# Mutating a nanobody against a Chitinophaga HPt domain-containing protein

Target, an HPt domain-containing protein from Chitinophaga: MISIPFDERLDTAILNRVYAGNAQYAEHIFAHYLEGIDQYLTQITVSMKNCDYKQGAITSHLLVNWMNGVGLTELQPILKTMEEQFQQGKKEDLPQSLAALTAAEKEKRPIVEAQHIRLQELLSMR

Starting nanobody, numbered sequentially rather than by an antibody scheme: QVQLQESGGGLVQAGGSLRLSCAASGSSITNARVGWYRQAPGKQREFVAISLFGLPYYAGSVKGRFTISRDNAKNTVYLQMNSLEPEDTAVYYCNVLDGGVEYWGQGTQVTVSA

Computed backbone of the complex, before any changes:
Amino acid sequence: MISIPFDERLDTAILNRVYAGNAQYAEHIFAHYLEGIDQYLTQITVSMKNCDYKQGAITSHLLVNWMNGVGLTELQPILKTMEEQFQQGKKEDLPQSLAALTAAEKEKRPIVEAQHIRLQELLSMR
Amino acid sequence: QVQLQESGGGLVQAGGSLRLSCAASGSSITNARVGWYRQAPGKQREFVAISLFGLPYYAGSVKGRFTISRDNAKNTVYLQMNSLEPEDTAVYYCNVLDGGVEYWGQGTQVTVSA
Repeated sequence: MISIPFDERLDTAILNRVYAGNAQYAEHIFAHYLEGIDQYLTQITVSMKNCDYKQGAITSHLLVNWMNGVGLTELQPILKTMEEQFQQGKKEDLPQSLAALTAAEKEKRPIVEAQHIRLQELLSMR
Repeated sequence: QVQLQESGGGLVQAGGSLRLSCAASGSSITNARVGWYRQAPGKQREFVAISLFGLPYYAGSVKGRFTISRDNAKNTVYLQMNSLEPEDTAVYYCNVLDGGVEYWGQGTQVTVSA
């Protein structure tokens, strides 16, 4: 099995388990994340502002799996905390958690973007 | 915690079909990475199929014959296996990766006779 060169700033152990050496599948999933992530971040923000706690919890849970798909497992604690805050109606805590999630994803997104380009380059080498 | 229970295995003649089911309980598996692996006697467990975000991927040996799917309302993952060959004989395991935690079923035996 050919090893995909994942950036060590990402969780390479989970990425190797998810993709099992299939660079084309990894490229498709990374592209999917980059196309859709802003929509999900907006959705969780709207859920917070509208006090839609059921939807906020669902979106927080969903985002954990999105982050795992691109190796951002370090964001899981923030998302699990947010899921619990939505479930418990802890509206005073949600703005701080959402700000932390948003800042962390913004900091890490360039790494995901660079990894996506690396995957495209790998695939173009045949 | 997610608990997985496979079913649908059995004995089938070459060329036949089976549909495996994997019922999940304890938590919703919507948007989890779901998959099927198999292990033949004396061999290492091998990848069969996975699906993440509705994007499936198959091992080369089963591509075009097997289809992974899920029914979110039933919290169940399926593997439709067509055009079965004796080489497909193995214990098939359901696998779910959710929230960074990997879960496995107990396995279901598939035996394909010539």

Every structure here was computed, and every outcome reflects how a modelled interface scored, with nothing measured.

## 1. Positions 51 and 98

Mutating serine 51 to leucine and aspartate 98 to serine brought a large predicted loss. In CDR3, Asp98 had hydrogen-bonded to the target's His61 and Asn65, while Ser51 in CDR2 only grazed its Tyr25. The variant could not be placed reliably on the target, so neither mutation could be singled out.

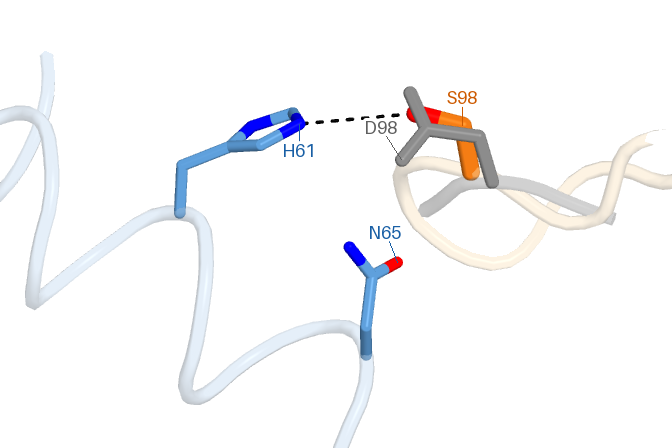
Aspartate 98 to serine near His61 and Asn65, with the old side chain gray, the new one orange and target residues blue. The close-ups each come from a single predicted structure, whose polar contacts are dashed; the text counts only contacts that most of the models share.

## 2. Positions 32 and 52

With alanine 32 changed to tyrosine and leucine 52 to lysine, the variant scored far below the starting design. Leu52 had rested against the target's Ile29 and formed a backbone hydrogen bond with Tyr25; Ala32 in CDR1 barely reached the target's Asn65. No dependable binding geometry emerged. A charge beside nonpolar Ile29 or crowding by the new ring could have been responsible.

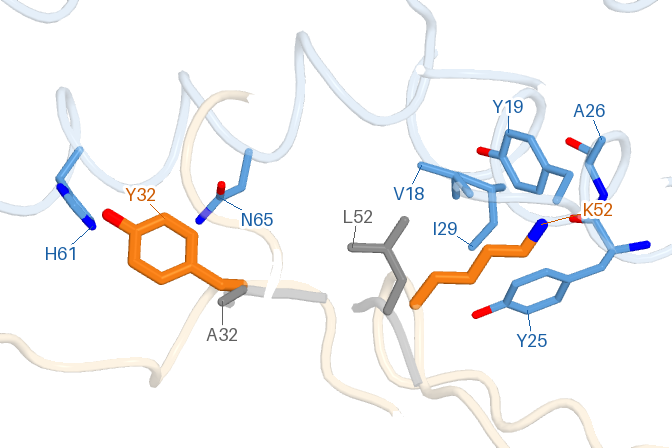
Leucine 52 to lysine and alanine 32 to tyrosine, laid onto the earlier pose near target Tyr25, Ile29 and Asn65.

## 3. Position 53

Phenylalanine 53 to methionine gave a predicted gain, and this variant became the working design. The CDR2 ring had lain against the target's Ile29, His32, Asn65 and Trp66. Methionine kept all but Asn65 and added a backbone hydrogen bond with His32. Its flexible, nonpolar chain probably fitted these helical residues better, even though the binder's Glu102 lost its salt bridge to target Arg17.

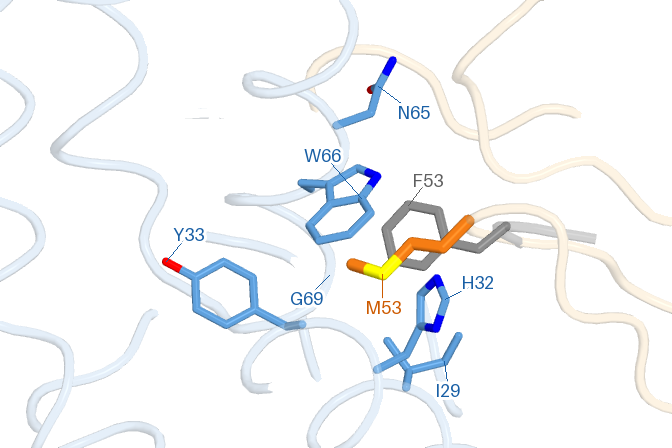
Phenylalanine 53 to methionine among target Ile29, His32, Asn65 and Trp66.

## 4. Position 31

A large predicted loss followed the mutation of asparagine 31 to leucine. This CDR1 asparagine had touched the target's Leu62 and made a backbone hydrogen bond with Asn65. The variant's placement was uncertain, but a branched, nonpolar side chain may have fitted poorly so close to that helix.

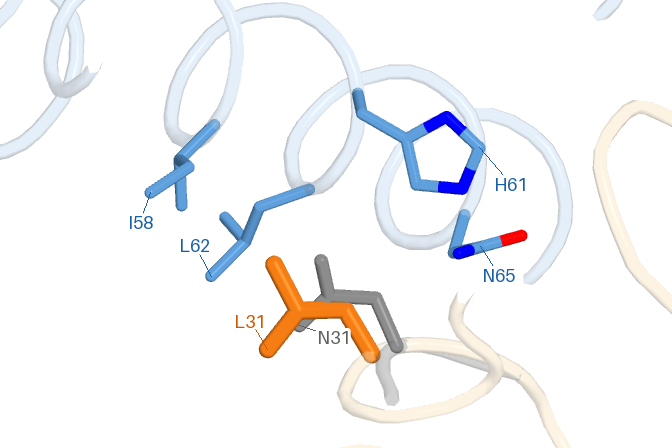
Asparagine 31 to leucine near target His61, Leu62 and Asn65.

## 5. Position 50

Isoleucine 50 to tryptophan scored level with the working design and was not kept. The larger CDR2 side chain preserved contact with the target's Tyr25 and also reached Tyr19. The site apparently had room for bulk without rewarding it.

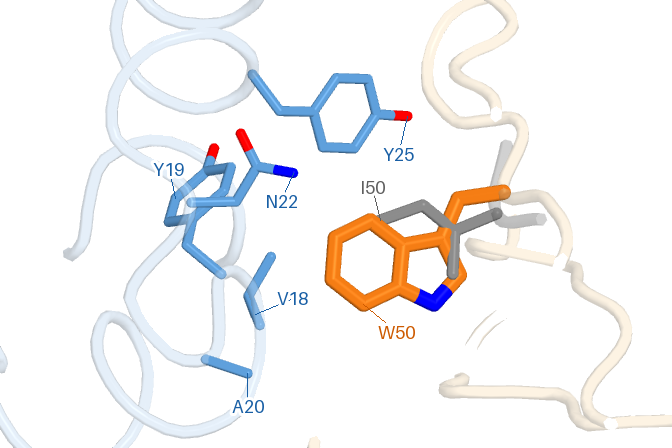
Isoleucine 50 to tryptophan beside target Tyr19 and Tyr25.

## 6. Positions 50 and 55

Changing isoleucine 50 to valine and leucine 55 to isoleucine made no appreciable difference, so the working design stood. Val50 still met the target's Tyr25. Like the leucine, Ile55 lay against the target's His28, Ile29 and His32 and made a backbone hydrogen bond with Tyr25, which it now packed against too. These conservative CDR2 swaps seemed to preserve the nonpolar surface.

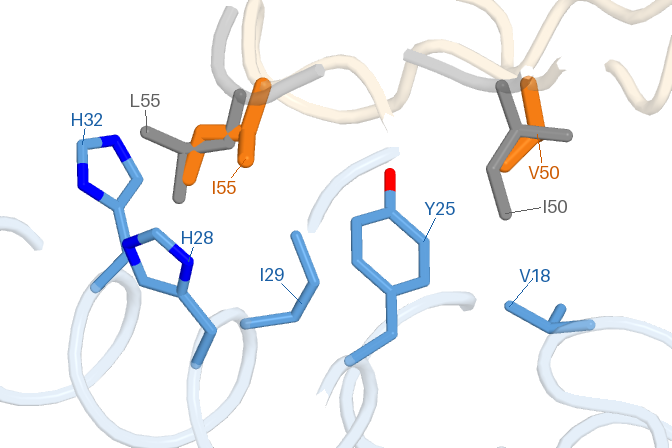
Isoleucine 50 to valine and leucine 55 to isoleucine near target Tyr25, His28, Ile29 and His32.

## 7. Positions 31 and 99

Asparagine 31 to glycine with glycine 99 to aspartate produced a large predicted gain, and both entered the working design. Gly99 in CDR3 had offered only a backbone hydrogen bond with the target's Asn65. Aspartate retained it and reached further target residues, packing against Val64, hydrogen-bonding to Gln76 and forming a salt bridge with Lys80.

Gly31 gave up most of the asparagine's contact, but the binder's Ser28 and Thr30 gained backbone hydrogen bonds with target His61 and Asn65, respectively, and Thr30 met Leu62. The new charge pair, a resettled CDR1 or both could explain the gain.

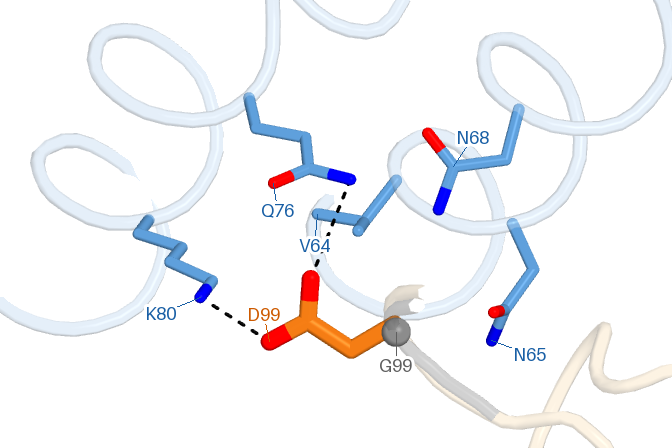
Glycine 99 to aspartate near target Val64, Asn65, Gln76 and Lys80.

## 8. Positions 52 and 98

The variant combining leucine 52 to phenylalanine and aspartate 98 to leucine scored above the working design and replaced it. Phe52 kept the leucine's contacts with target Tyr25 and Ile29 and extended to Val18, Asn65 and Gly69, plausibly filling space between helices. Leu98 gave up the aspartate's hydrogen bonds with target His61 and Asn65, so these were evidently dispensable here. Target Asn65 also gained a hydrogen bond from the binder's Asp99 and lost one with Thr30. The two mutations' contributions were not separated.

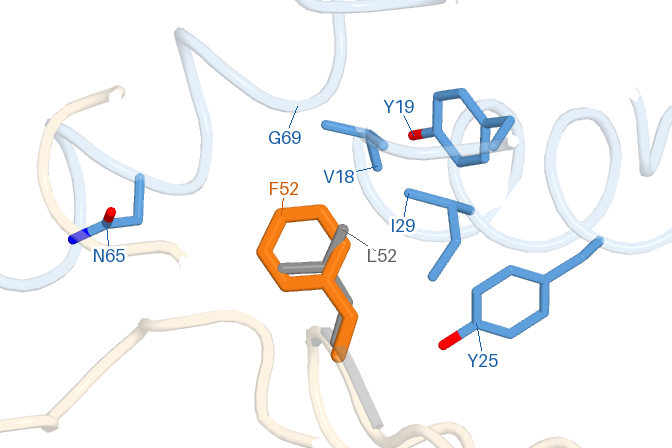
Leucine 52 to phenylalanine among target Val18, Ile29, Asn65 and Gly69.

## 9. Positions 97 and 100

Leucine 97 to arginine and glycine 100 to glutamate together caused a large predicted loss. In CDR3, Leu97 had covered the target's Ile14 and Val18, and Gly100 had made a backbone hydrogen bond with Arg17. No trustworthy complex was obtained. Arginine may have suited the nonpolar patch poorly, or glutamate may have strained the loop.

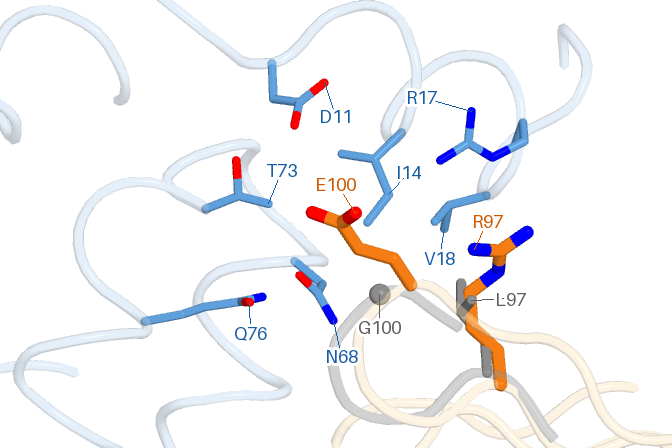
Leucine 97 to arginine and glycine 100 to glutamate near target Ile14, Arg17 and Val18.

## 10. Position 52

Phenylalanine 52 to alanine scored far below the working design. The backbone hydrogen bond with target Tyr25 survived, but the packing against Val18, Ile29, Asn65 and Gly69 vanished. The binder's Arg33 also lost its hydrogen bond to the backbone of target Arg17. As a lone mutation, this was good evidence that nonpolar bulk at 52 supported the modelled interface.

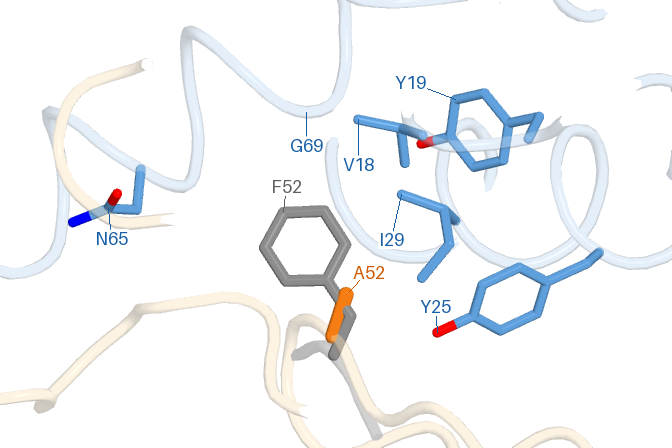
Phenylalanine 52 to alanine near target Val18, Ile29, Asn65 and Gly69.

## 11. Positions 27 and 28

Serine 27 to histidine plus serine 28 to threonine resulted in a predicted loss. Both CDR1 positions met the target's His61 as before, 27 faintly and 28 through packing and a backbone hydrogen bond. The binder's Thr30 gained a backbone hydrogen bond with His61, while Met53 lost a contact it had acquired with target Tyr33. These small shifts did not clearly explain the result.

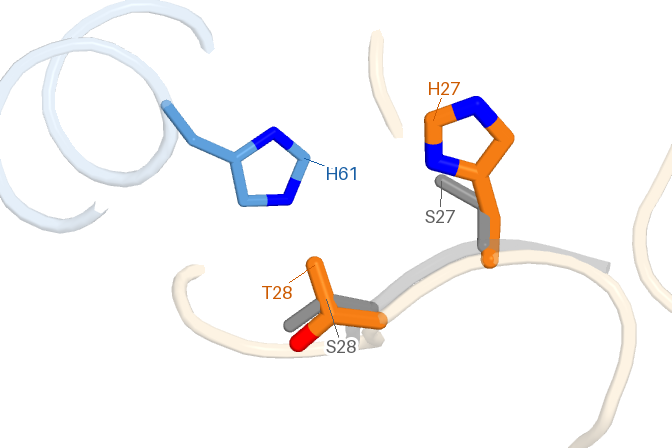
Serine 27 to histidine and serine 28 to threonine beside target His61.

## 12. Positions 30 and 56

Carrying threonine 30 to valine and proline 56 to phenylalanine, this variant scored below the working design. Val30 still contacted the target's Leu62, whereas Phe56 lacked even the proline's faint contact with Tyr25. The binder's Phe52 and Leu55 lost their backbone hydrogen bonds with Tyr25, and Arg33 lost its bond to target Arg17. Proline may have held CDR2 in shape, although the valine could also have contributed.

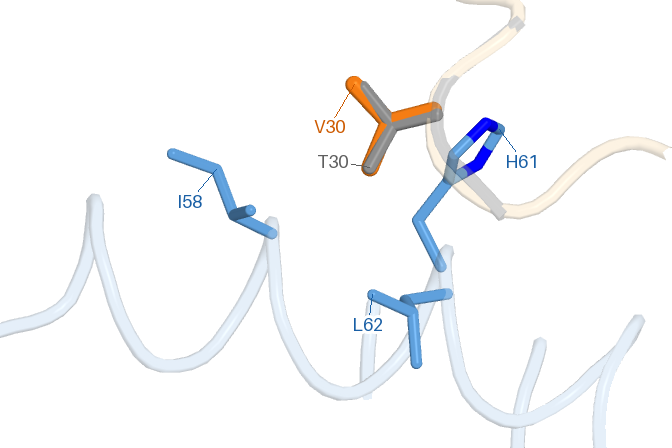
Threonine 30 to valine near target Ile58, His61 and Leu62.

## 13. Positions 31 and 97

Mutation of glycine 31 to threonine and leucine 97 to tyrosine led to a large predicted loss. Gly31 had skimmed the target's Leu62 and Asn65, and Leu97 had sat on its Ile14 and Val18. With no reliable structure, crowding at either site was only a possibility, though it echoed the earlier losses involving these positions.

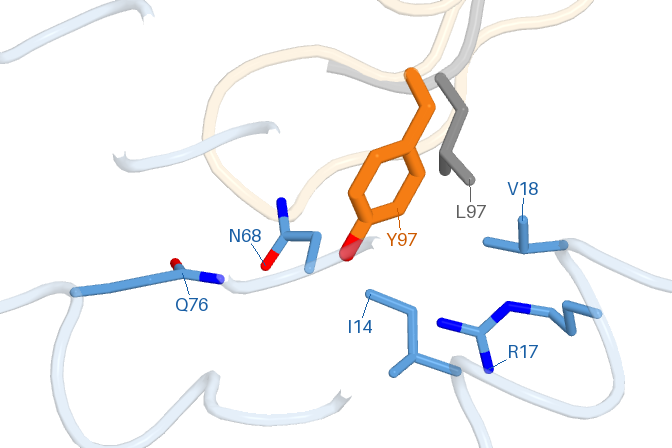
Leucine 97 to tyrosine near target Ile14, Arg17 and Val18.

## 14. Positions 32 and 100

Alanine 32 to tyrosine, paired with glycine 100 to serine, scored far below the working design. Tyr32 touched the target's Asn65 as lightly as alanine had, and Ser100 kept the backbone hydrogen bond with target Arg17. Elsewhere, the binder's Ser28 left target His61 and its Tyr57 lost a hydrogen bond with target Asn22. New contacts from the binder's Thr30 to His61 and Leu97 to Arg17 apparently did not compensate. Either larger side chain might have shifted the loops.

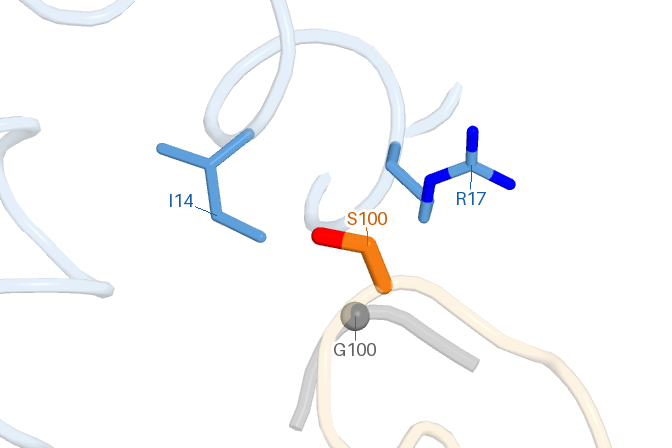
Glycine 100 to serine near target Ile14 and Arg17, with the old binder laid onto the new pose.

## 15. Position 50

In the current background, isoleucine 50 to tryptophan left the score essentially unchanged and was not adopted. The ring added the target's Tyr19 and Ala20 to the existing Tyr25 contact. Once again, touching more of the target brought no predicted advantage.

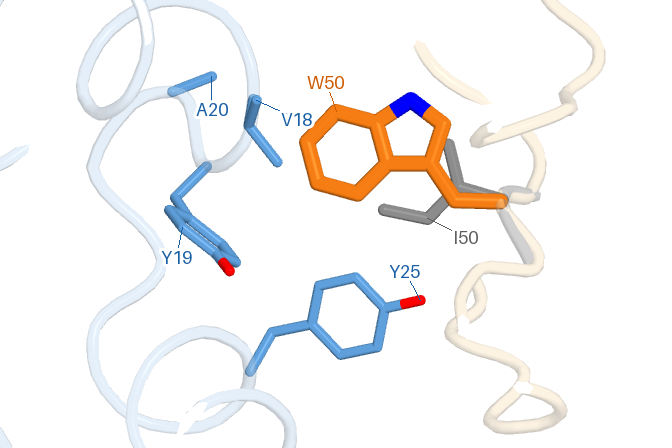
Isoleucine 50 to tryptophan beside target Tyr19, Ala20 and Tyr25.

## 16. Positions 51 and 53

Serine 51 to threonine with methionine 53 to phenylalanine registered a predicted loss. Like serine, Thr51 hardly reached the target's Tyr25. Phe53 retained packing with target Ile29, His32 and Trp66 but lacked methionine's Tyr33 contact and backbone hydrogen bond with His32. This agreed with variant 3, although threonine may have shared responsibility.

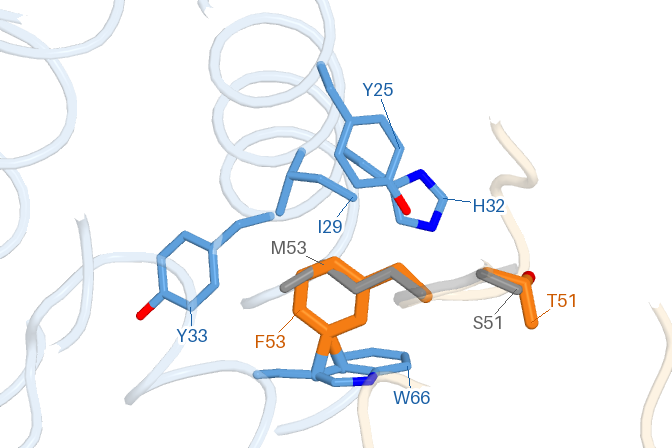
Serine 51 to threonine and methionine 53 to phenylalanine near target Tyr25, His32, Tyr33 and Trp66.

## What the predictions favored

Variant 8 was the best overall, carrying Gly31, Phe52, Met53, Leu98 and Asp99. It scored far above the start, with a confidently modelled interface.

Final sequence: QVQLQESGGGLVQAGGSLRLSCAASGSSITGARVGWYRQAPGKQREFVAISFMGLPYYAGSVKGRFTISRDNAKNTVYLQMNSLEPEDTAVYYCNVLLDGVEYWGQGTQVTVSA

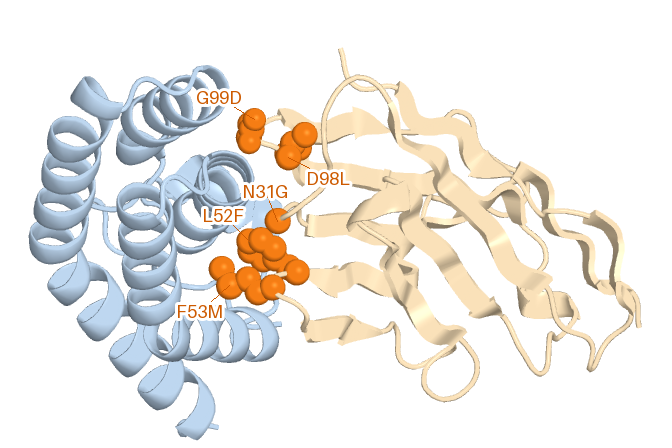
The final complex, with the target pale blue, the binder pale orange and side chains that differ from the start as orange spheres.

The predictions favored a nonpolar CDR2 against the target's helices: a large side chain at 52 between Val18, Ile29 and Gly69, flexible methionine at 53 against His32 and Trp66, and leucine or isoleucine at 55. Position 50 accepted small or large hydrophobic residues. In CDR3, the best design placed leucine at 97 on target Ile14 and Val18, and an acid at 99 facing Lys80. The binder's Ser28, Arg33 and Tyr57 supplied further hydrogen bonds.

The clearest things to avoid were alanine at 52 and leucine at 31, where glycine served in the best design. Paired mutations also argued, less conclusively, against charge at 52 or 97, tyrosine at 32 or 97, and replacing the binder's Pro56 or Gly100.